# Reworking an Antibody Interface on an Hpt Domain

The target is an Hpt domain-containing protein from Zooshikella, possibly one domain of a longer chain. Hpt domains relay phosphate through a histidine in bacterial signalling. The binder is an antibody Fv, a heavy and a light variable domain, each numbered sequentially along its own chain.

Target sequence: MEHIDLAALQELQEVMEDEYNQLVETFIRDSEQRIAAMDEALAEHDAEQMRELAHSLKGSCLNMFITPLAHLAREIENLARERQLEPISPLILGLQQEFKTVSRLLKETLTD

Starting design: VH: EVQLVESGGGLVQPGGSLRLSCAASGFSIRFSPTHWVRQAPGKGLEWVAATQVIEGTTTYADSVKGRFTISADTSKNTAYLQMNSLRAEDTAVYYCARGVIVSPYLFAYWGQGTLVTVSS VL: DIQMTQSPSSLSASVGDRVTITCRASQSIFDYLAWYQQKPGKAPKLLIYSASTLQSGVPSRFSGSRSGTDFTLTISSLQPEDFATYYCQQYFELATFGQGTKVEIK

This is the structural model for those sequences.
Amino acid sequence: MEHIDLAALQELQEVMEDEYNQLVETFIRDSEQRIAAMDEALAEHDAEQMRELAHSLKGSCLNMFITPLAHLAREIENLARERQLEPISPLILGLQQEFKTVSRLLKETLTD
Amino acid sequence: EVQLVESGGGLVQPGGSLRLSCAASGFSIRFSPTHWVRQAPGKGLEWVAATQVIEGTTTYADSVKGRFTISADTSKNTAYLQMNSLRAEDTAVYYCARGVIVSPYLFAYWGQGTLVTVSS
Amino acid sequence: DIQMTQSPSSLSASVGDRVTITCRASQSIFDYLAWYQQKPGKAPKLLIYSASTLQSGVPSRFSGSRSGTDFTLTISSLQPEDFATYYCQQYFELATFGQGTKVEIK
Repeated sequence: MEHIDLAALQELQEVMEDEYNQLVETFIRDSEQRIAAMDEALAEHDAEQMRELAHSLKGSCLNMFITPLAHLAREIENLARERQLEPISPLILGLQQEFKTVSRLLKETLTD
Repeated sequence: EVQLVESGGGLVQPGGSLRLSCAASGFSIRFSPTHWVRQAPGKGLEWVAATQVIEGTTTYADSVKGRFTISADTSKNTAYLQMNSLRAEDTAVYYCARGVIVSPYLFAYWGQGTLVTVSS
Repeated sequence: DIQMTQSPSSLSASVGDRVTITCRASQSIFDYLAWYQQKPGKAPKLLIYSASTLQSGVPSRFSGSRSGTDFTLTISSLQPEDFATYYCQQYFELATFGQGTKVEIK
């Protein structure tokens, strides 16, 4: 399974032109912040905050054609909606690992 | 250069309908979220509706849900706001705004607005 | 559902003054807070996003900060072109604006 739909991302890159590098850098920074905030929401047993963070990350990933990461975020969102926080901890670990891979691949698409 | 140009505003009676257009240039509404934000005379800003073509979603403020429909025609790079069952409280300048792809409700670019007046 | 409470509603200041505007969120919005400037008859202009990051082309006299759910816009030395209405806006869940702060010339 592809971590990123690179063909769709290439089309986005062509449309964005000079803005593309900033888009990638913003995605990485914002996603790092959201994932870190999920650890806080879990520690505080805040299911609504967890749902909102996961929903936001899912949307950003879909818009960047990063489907596996979006699917992990959707699983977390669904569990948080049902207030089932215990299963989310291992999913956050999987999310962090997938995000590390996605971040590396996105950085390889940056242009001079 | 990014531009958003609204049109279609005017005077309409309560209960009437009106369709606003937002012609976008310098970016693609297929990829960028597109919004309507309104401002009643002398009042603050109120987000109204969003369309995110890639995600396949439309979203509405509670104050307009069921009465307004946002849509996009990507071949014309134009978004629309169909407003039905208009009320006096819908009187406002309606702005089209471009969201940021990874933060869809952050409004980096705005049109100059089109005035809708709902009055007898 | 996230409410943004902005204060003051208006203020009068002189060129060169330090101006501070505050905004409080009804729940945590992390750093998902933007500040806009609006002049009469014009559309809003994005000044700051992510609570403290200046938008390209915005003068460095503008700054933003966060403490918990409290956010501050500061203009370190007010200029004639800064007389306007300022809005905060959360973008964590949908979009909600503060009611605005009108900055007037004294």

Structures and binding changes alike are a model's predictions; nothing here was observed in an experiment.

## The site

The epitope lies almost entirely on helices. The heavy chain covers an oily stretch of the target that includes Leu12, Val15, Met16, Leu23, Phe27, Leu62 and Phe65, with acidic Glu11 and Glu19 at hand. The light chain meets a more polar area: Arg34, Ala37, Glu52 and Leu53. In the starting design, heavy Phe31, Ile101 and Val102 fill the oily part, heavy Arg30 and Arg98 pair with target Glu11 and Glu19, and light Phe30, Tyr32 and Phe92 cover the rest. Each step below tries one or more mutations on the incumbent, the best design so far.

## Step 1: heavy glutamate 55 to glutamine

This CDR-H2 mutation is predicted to strengthen binding, and it becomes the incumbent. Glu55 only rests against target Leu62. Gln55 hydrogen-bonds to the backbone of target Gly59 and to target Asn63. Probably the neutral amide suits these polar partners better than a carboxylate does.

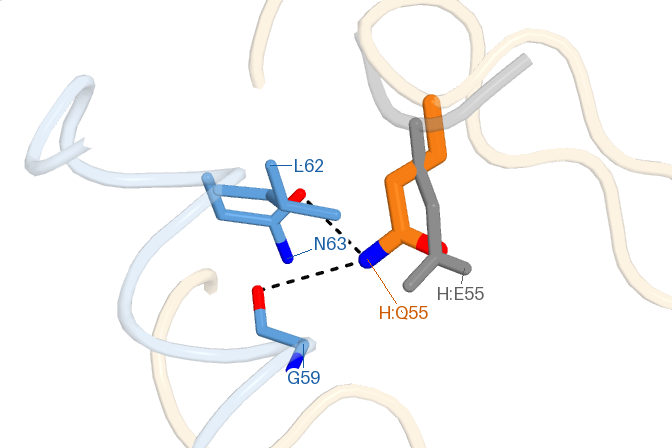
Heavy glutamate 55 to glutamine, with the old side chain gray, the new one orange, and target Gly59, Leu62 and Asn63 blue. These views use one predicted model apiece and draw its polar contacts as dashes; some don't hold up in repeat predictions, and the text doesn't count them.

## Step 2: light phenylalanine 30 to tyrosine

The complex is predicted to be stabilized by this CDR-L1 mutation, which is carried forward. Both rings touch target Ala37, Gln49 and Leu53, but tyrosine also hydrogen-bonds to Gln49. The likely benefit is a polar group gained with no loss of aromatic contact.

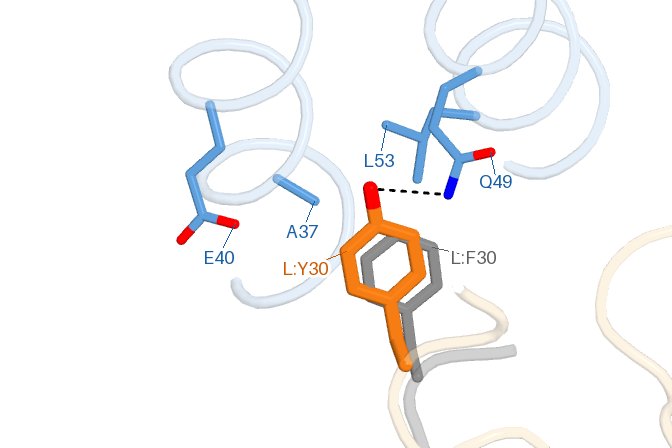
Light phenylalanine 30 to tyrosine, beside target Ala37, Glu40, Gln49 and Leu53.

## Step 3: heavy glutamine 55 to glutamate

Returning this position to its starting residue, now beside light Tyr30, is predicted to weaken binding, so the incumbent stays. Contact with target Leu62 survives, while the hydrogen bonds to Gly59 and Asn63 disappear. This mirrors step 1 and supports the same inference: an amide fits here better than an acid.

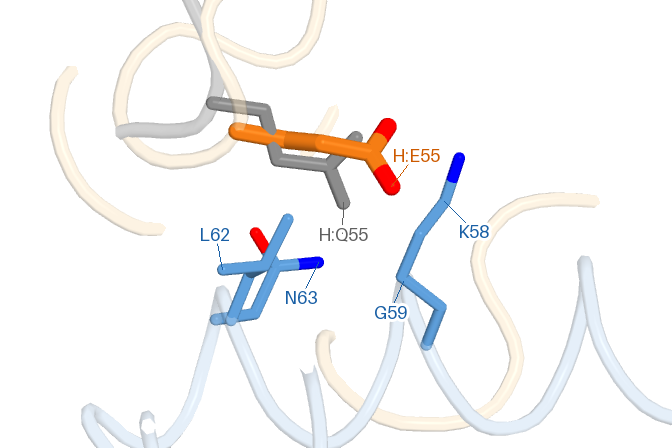
Heavy glutamine 55 to glutamate, beside target Lys58, Gly59, Leu62 and Asn63.

## Step 4: light phenylalanine 92 to valine

This CDR-L3 mutation is predicted to diminish binding and is dropped. Phe92 lies against target Glu52 and Leu53; Val92 has only marginal contact with Glu52 and Ser56. Valine is probably too small to replace the ring. Heavy Ser103 also loses its hydrogen bond to target Asp30.

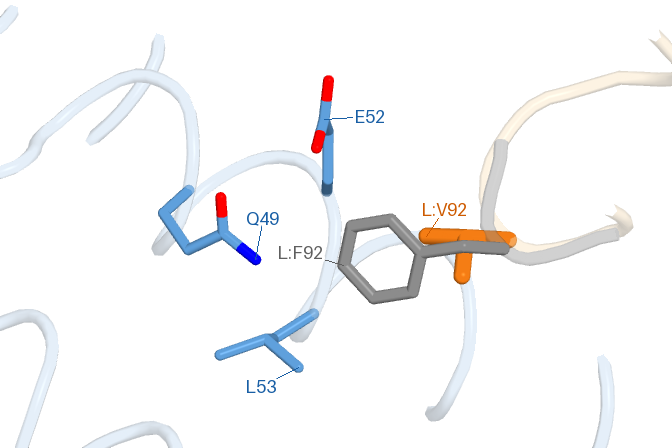
Light phenylalanine 92 to valine, beside target Gln49, Glu52 and Leu53.

## Step 5: light glutamine 27 to lysine, tyrosine 32 to glutamate, phenylalanine 92 to asparagine

Together these three are predicted to destabilize the complex severely, and the incumbent stands. New charge pairs do form, Lys27 with target Glu48 and Glu32 with target Arg34. Against that, Gln27 gives up its hydrogen bond to target Glu52, and two aromatic rings vanish, leaving Asn92 with little contact. The lost ring contact may outweigh the new charge pairs, though the step cannot apportion blame.

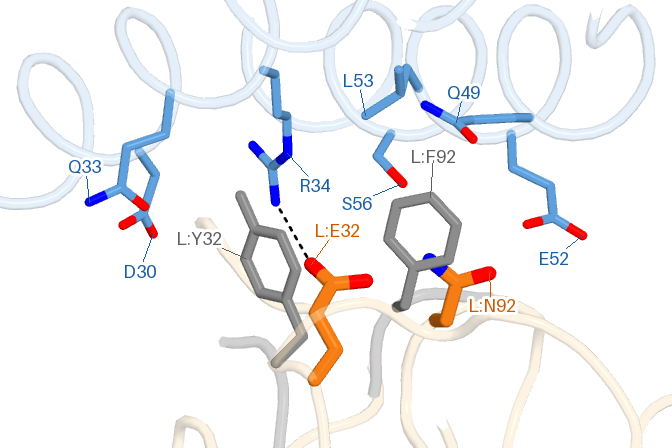
Light tyrosine 32 to glutamate and phenylalanine 92 to asparagine, beside target Asp30, Gln33, Arg34, Gln49, Glu52, Leu53 and Ser56.

## Step 6: heavy isoleucine 54 to valine, light tyrosine 32 to phenylalanine

The pair is predicted to boost binding and becomes the incumbent. Val54 keeps the contact with target Phe65. Phe32 gives up tyrosine's hydrogen bond to target Arg34 but now touches Asp30 as well as Arg34. The contacts do not clearly explain the gain, nor show which mutation brings it.

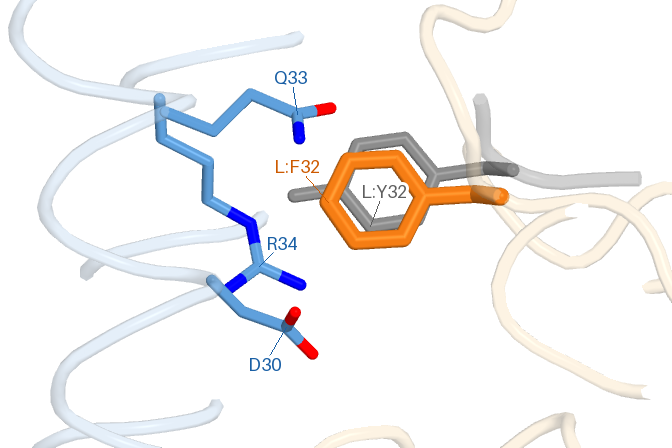
Light tyrosine 32 to phenylalanine, beside target Asp30, Gln33 and Arg34.

## Step 7: heavy isoleucine 101 to arginine, light aspartate 31 to leucine, light phenylalanine 32 to asparagine

This trio is predicted to weaken binding drastically, and it goes no further. In the incumbent, Ile101 sits among target Met16, Leu23 and Asn63, Asp31 hydrogen-bonds to Gln33, and Phe32 touches Asp30 and Arg34. The model cannot place the mutant reliably, so its new contacts cannot be read. A charged arginine probably suits the oily surroundings of position 101 poorly, but the three effects are not separated.

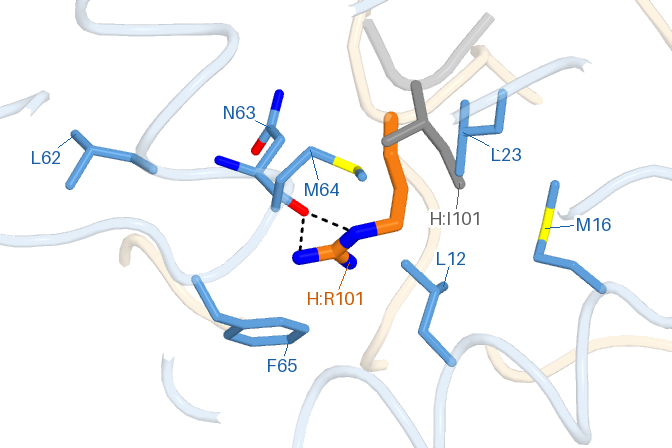
Heavy isoleucine 101 to arginine, beside target Leu12, Met16, Leu23, Leu62, Asn63, Met64 and Phe65.

## Step 8: heavy phenylalanine 31 to arginine

On its own, this CDR-H1 mutation is predicted to diminish binding greatly; the incumbent is unchanged. Phe31 nestles against target Glu11, Leu12, Val15 and Phe65. Arg31 instead forms salt bridges with Glu17, Asp18 and Glu19, and neighbouring heavy-chain contacts rearrange. The new charge pairs apparently do not repay the loss of an aromatic side chain from an oily patch.

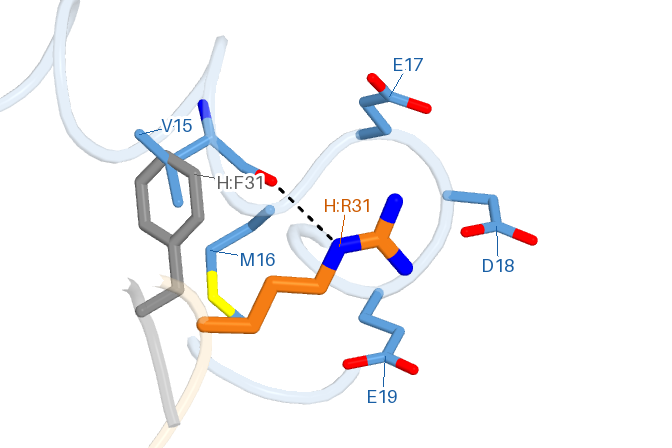
Heavy phenylalanine 31 to arginine, with the old binder laid onto the new pose, beside target Val15, Met16, Glu17, Asp18 and Glu19.

## Step 9: heavy serine 103 to aspartate

This CDR-H3 mutation is predicted to stabilize the complex and is carried forward. Ser103 hydrogen-bonds to target Asp30. Asp103 sits near that same acid, an unfavorable pairing of like charges, but gains a salt bridge with target Arg34. The attraction to arginine presumably outweighs the repulsion.

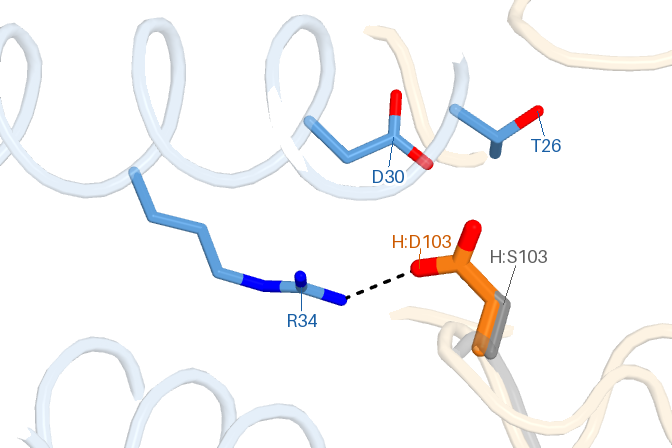
Heavy serine 103 to aspartate, beside target Thr26, Asp30 and Arg34.

## Step 10: light glutamate 93 to aspartate

Binding is predicted to stay about the same, and the incumbent is kept. Glu93 has slight contact with target Glu52 and His55; Asp93 lies close to Glu52. One acid replaces another, so the charge near Glu52 is unchanged, which fits the flat result.

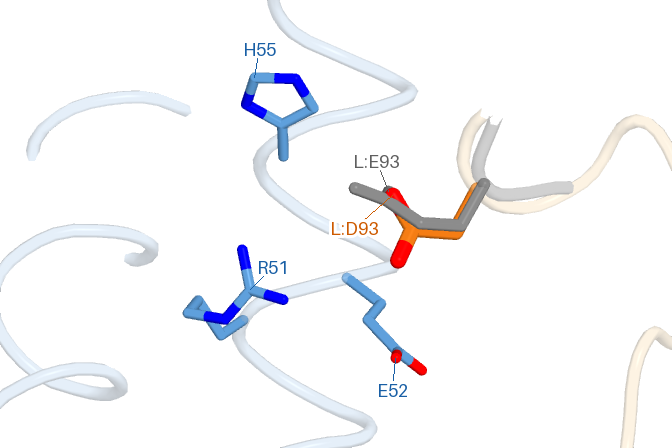
Light glutamate 93 to aspartate, beside target Arg51, Glu52 and His55.

## Step 11: heavy phenylalanine 31 to alanine, heavy glutamine 55 to methionine, light glutamate 93 to glutamine

The combination is predicted to destabilize the complex severely and is set aside. Ala31 retains only faint contact with target Val15 and Met16. Met55 still touches Leu62 but forms no hydrogen bonds to Gly59 or Asn63, while Gln93 gains contact with Glu52. Heavy Arg30 also loses its salt bridge with Glu11. Losing the bulk of Phe31 is a plausible contributor, but the mutations were not tested apart.

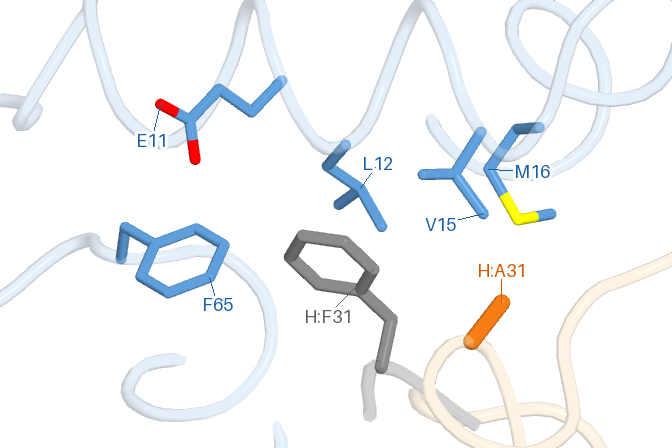
Heavy phenylalanine 31 to alanine, beside target Glu11, Leu12, Val15, Met16 and Phe65.

## Step 12: light serine 28 to threonine

No real change in binding is predicted, and the incumbent remains. Ser28 makes a backbone hydrogen bond to target Gln49; with Thr28 only a slight contact is left. That hydrogen bond seems to count for little.

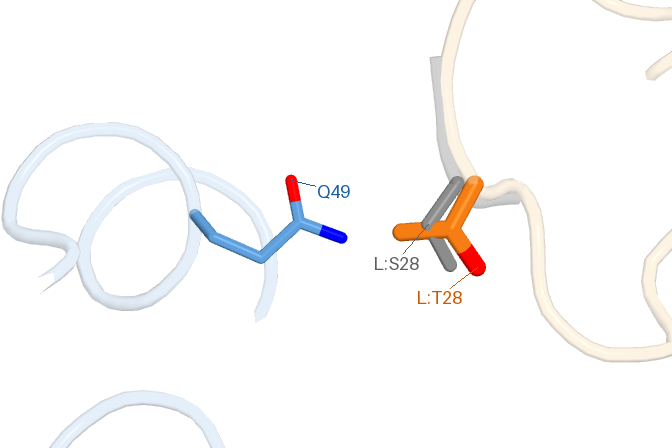
Light serine 28 to threonine, beside target Gln49.

## Step 13: heavy valine 54 to methionine, heavy glutamine 55 to tyrosine, light serine 28 to leucine

This set is predicted to weaken binding, so it is not adopted. Met54 keeps target Phe65 and adds Asn63, and Leu28 keeps the backbone hydrogen bond to Gln49. Tyr55 swaps the hydrogen bonds to Gly59 and Asn63 for one to the backbone of Leu62. That exchange may be the cost, but the mutations came together.

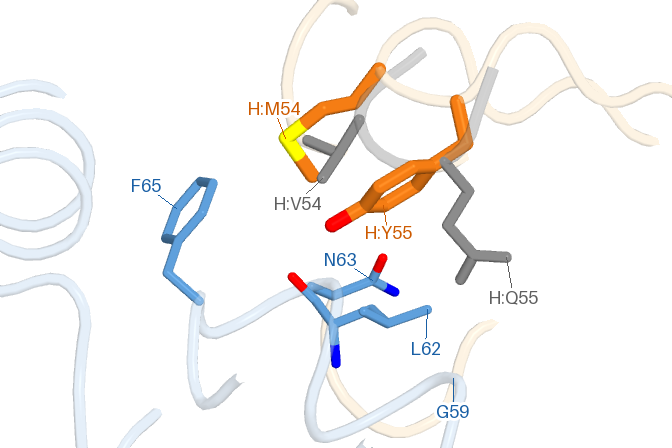
Heavy glutamine 55 to tyrosine and valine 54 to methionine, beside target Gly59, Leu62, Asn63 and Phe65.

## Step 14: heavy isoleucine 101 to leucine

This mutation is predicted to diminish binding, and the incumbent holds. Leu101 keeps the backbone hydrogen bond to target Asn63 and the contacts with Leu23 and Asn63, but exchanges Met16 for Leu12. So small a change in contacts does not really explain the loss.

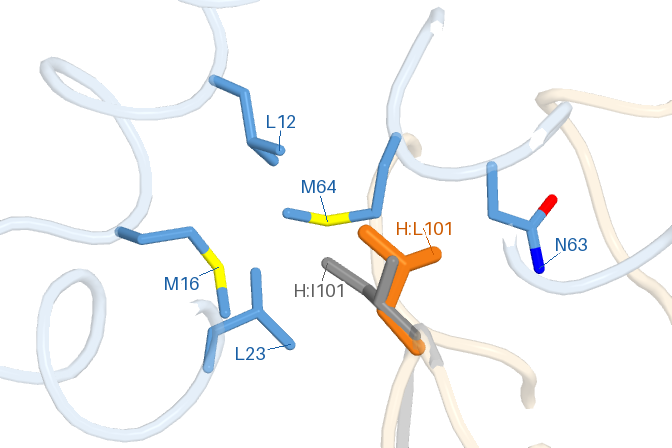
Heavy isoleucine 101 to leucine, beside target Leu12, Met16, Leu23, Asn63 and Met64.

## Step 15: light phenylalanine 32 to valine

Alone, this mutation is predicted to destabilize the complex by a large margin, and it is rejected. Phe32 covers target Asp30 and Arg34; Val32 only grazes Arg34. Neighbouring light Asp31 also loses its backbone hydrogen bond to Gln33. Valine is probably too small to fill the ring's place.

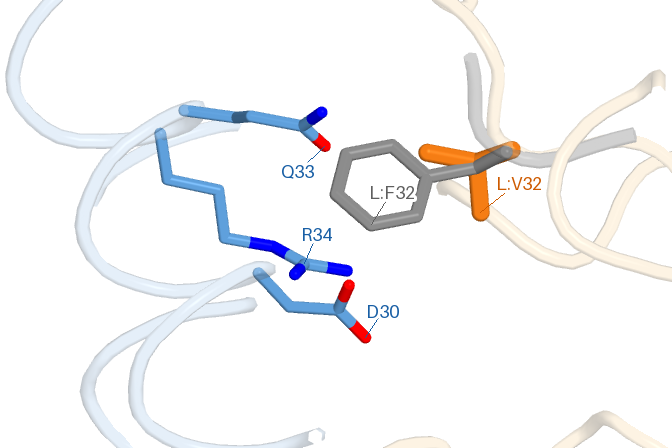
Light phenylalanine 32 to valine, beside target Asp30, Gln33 and Arg34.

## Step 16: heavy arginine 30 to glutamate

Predicted binding is essentially unchanged, and the incumbent stays. This is surprising from the contacts: Arg30 forms a salt bridge with target Glu11, whereas Glu30 places a second acid near it. The contacts do not explain why this costs nothing.

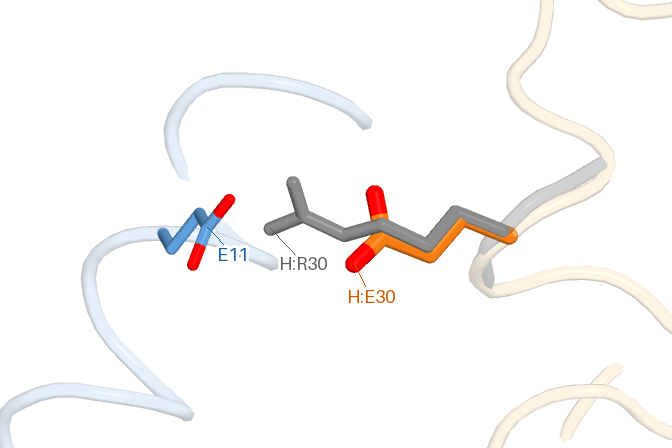
Heavy arginine 30 to glutamate, beside target Glu11.

## Step 17: heavy phenylalanine 31 to tyrosine, heavy tyrosine 109 to valine, light tyrosine 49 to phenylalanine

Taken together, these leave predicted binding about level, and the incumbent is retained. Tyr31 keeps all of phenylalanine's contacts and adds a hydrogen bond to target Glu11, while Arg30 loses its salt bridge there. Val109 gives up a slight contact with Glu19, and Phe49 a hydrogen bond to Gln22. Keeping an aromatic ring at 31 may be what matters, though offsetting effects are possible.

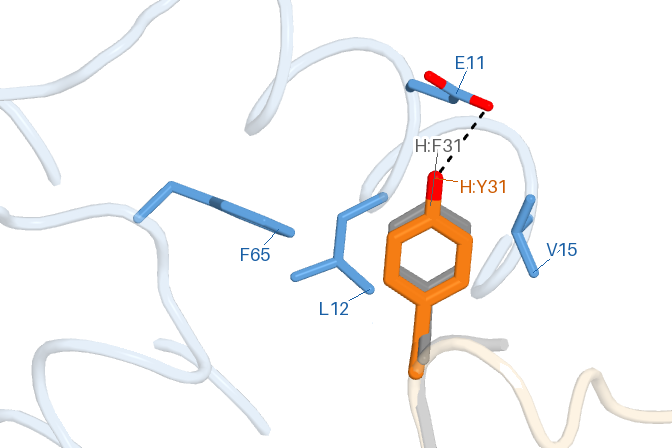
Heavy phenylalanine 31 to tyrosine, beside target Glu11, Leu12, Val15 and Phe65.

## Step 18: heavy valine 100 to glycine, light tyrosine 30 to isoleucine, light glutamate 93 to aspartate

The three are predicted to boost binding and become the incumbent. Position 100 touches nothing on the target before or after. Ile30 keeps only Ala37, giving up Gln49 and Leu53. Elsewhere, heavy Ile101 reaches target Met64 and light Phe92 gains a backbone hydrogen bond to Ser56. Aspartate 93 was neutral alone in step 10, so the gain probably comes from the other two or from the combination.

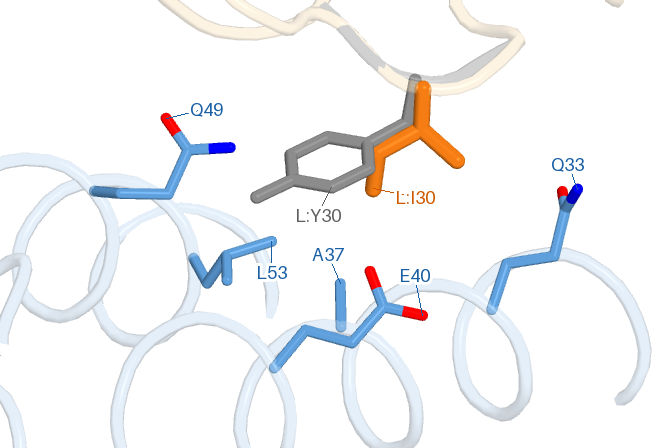
Light tyrosine 30 to isoleucine, beside target Gln33, Ala37, Glu40, Gln49 and Leu53.

## The final design

The incumbent after step 18 is the best design overall, predicted to bind far more strongly than the start. It carries heavy Val54, Gln55, Gly100 and Asp103, and light Ile30, Phe32 and Asp93.

Final design: VH: EVQLVESGGGLVQPGGSLRLSCAASGFSIRFSPTHWVRQAPGKGLEWVAATQVVQGTTTYADSVKGRFTISADTSKNTAYLQMNSLRAEDTAVYYCARGGIVDPYLFAYWGQGTLVTVSS VL: DIQMTQSPSSLSASVGDRVTITCRASQSIIDFLAWYQQKPGKAPKLLIYSASTLQSGVPSRFSGSRSGTDFTLTISSLQPEDFATYYCQQYFDLATFGQGTKVEIK

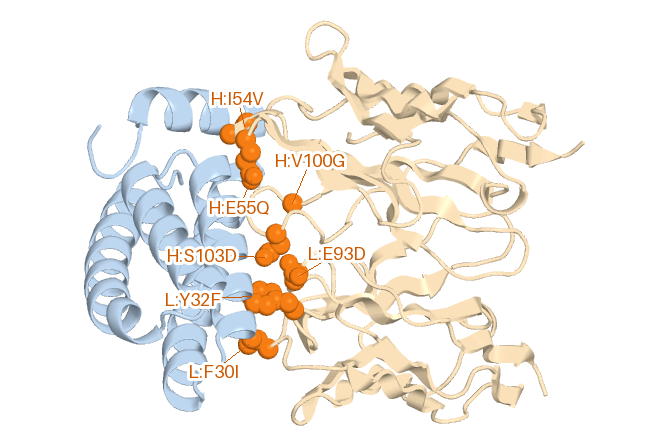
The whole final complex, target pale blue and binder pale orange, with side chains that differ from the start shown as orange spheres.

## What this target wants from a binder

The predictions favor an aromatic residue at heavy 31, against the target's Leu12, Val15 and Phe65: arginine fails badly there, alanine does so in company, and tyrosine is tolerated in company. Heavy 101 favors isoleucine; even leucine is worse. Heavy 55 favors glutamine, which can hydrogen-bond to Gly59 and Asn63, over glutamate, with methionine and tyrosine doubtful because they were tried only in groups. Heavy 103 favors aspartate, facing target Arg34.

On the light chain, the predictions favor phenylalanine at 32 and 92. Valine is worse at both, sharply so at 32, and polar replacements appear only in poor combinations. Position 30 is more forgiving, accepting tyrosine alone and isoleucine within a favorable group. Light 28 and 93 tolerate the conservative single changes tried, and heavy 30 tolerates even a reversed charge.

The broad caution is against trading a well-buried ring for a charge or a small side chain, even when new salt bridges appear. Heavy Arg98 and Val102 also make contacts throughout, but no step mutates them, so their importance remains untested.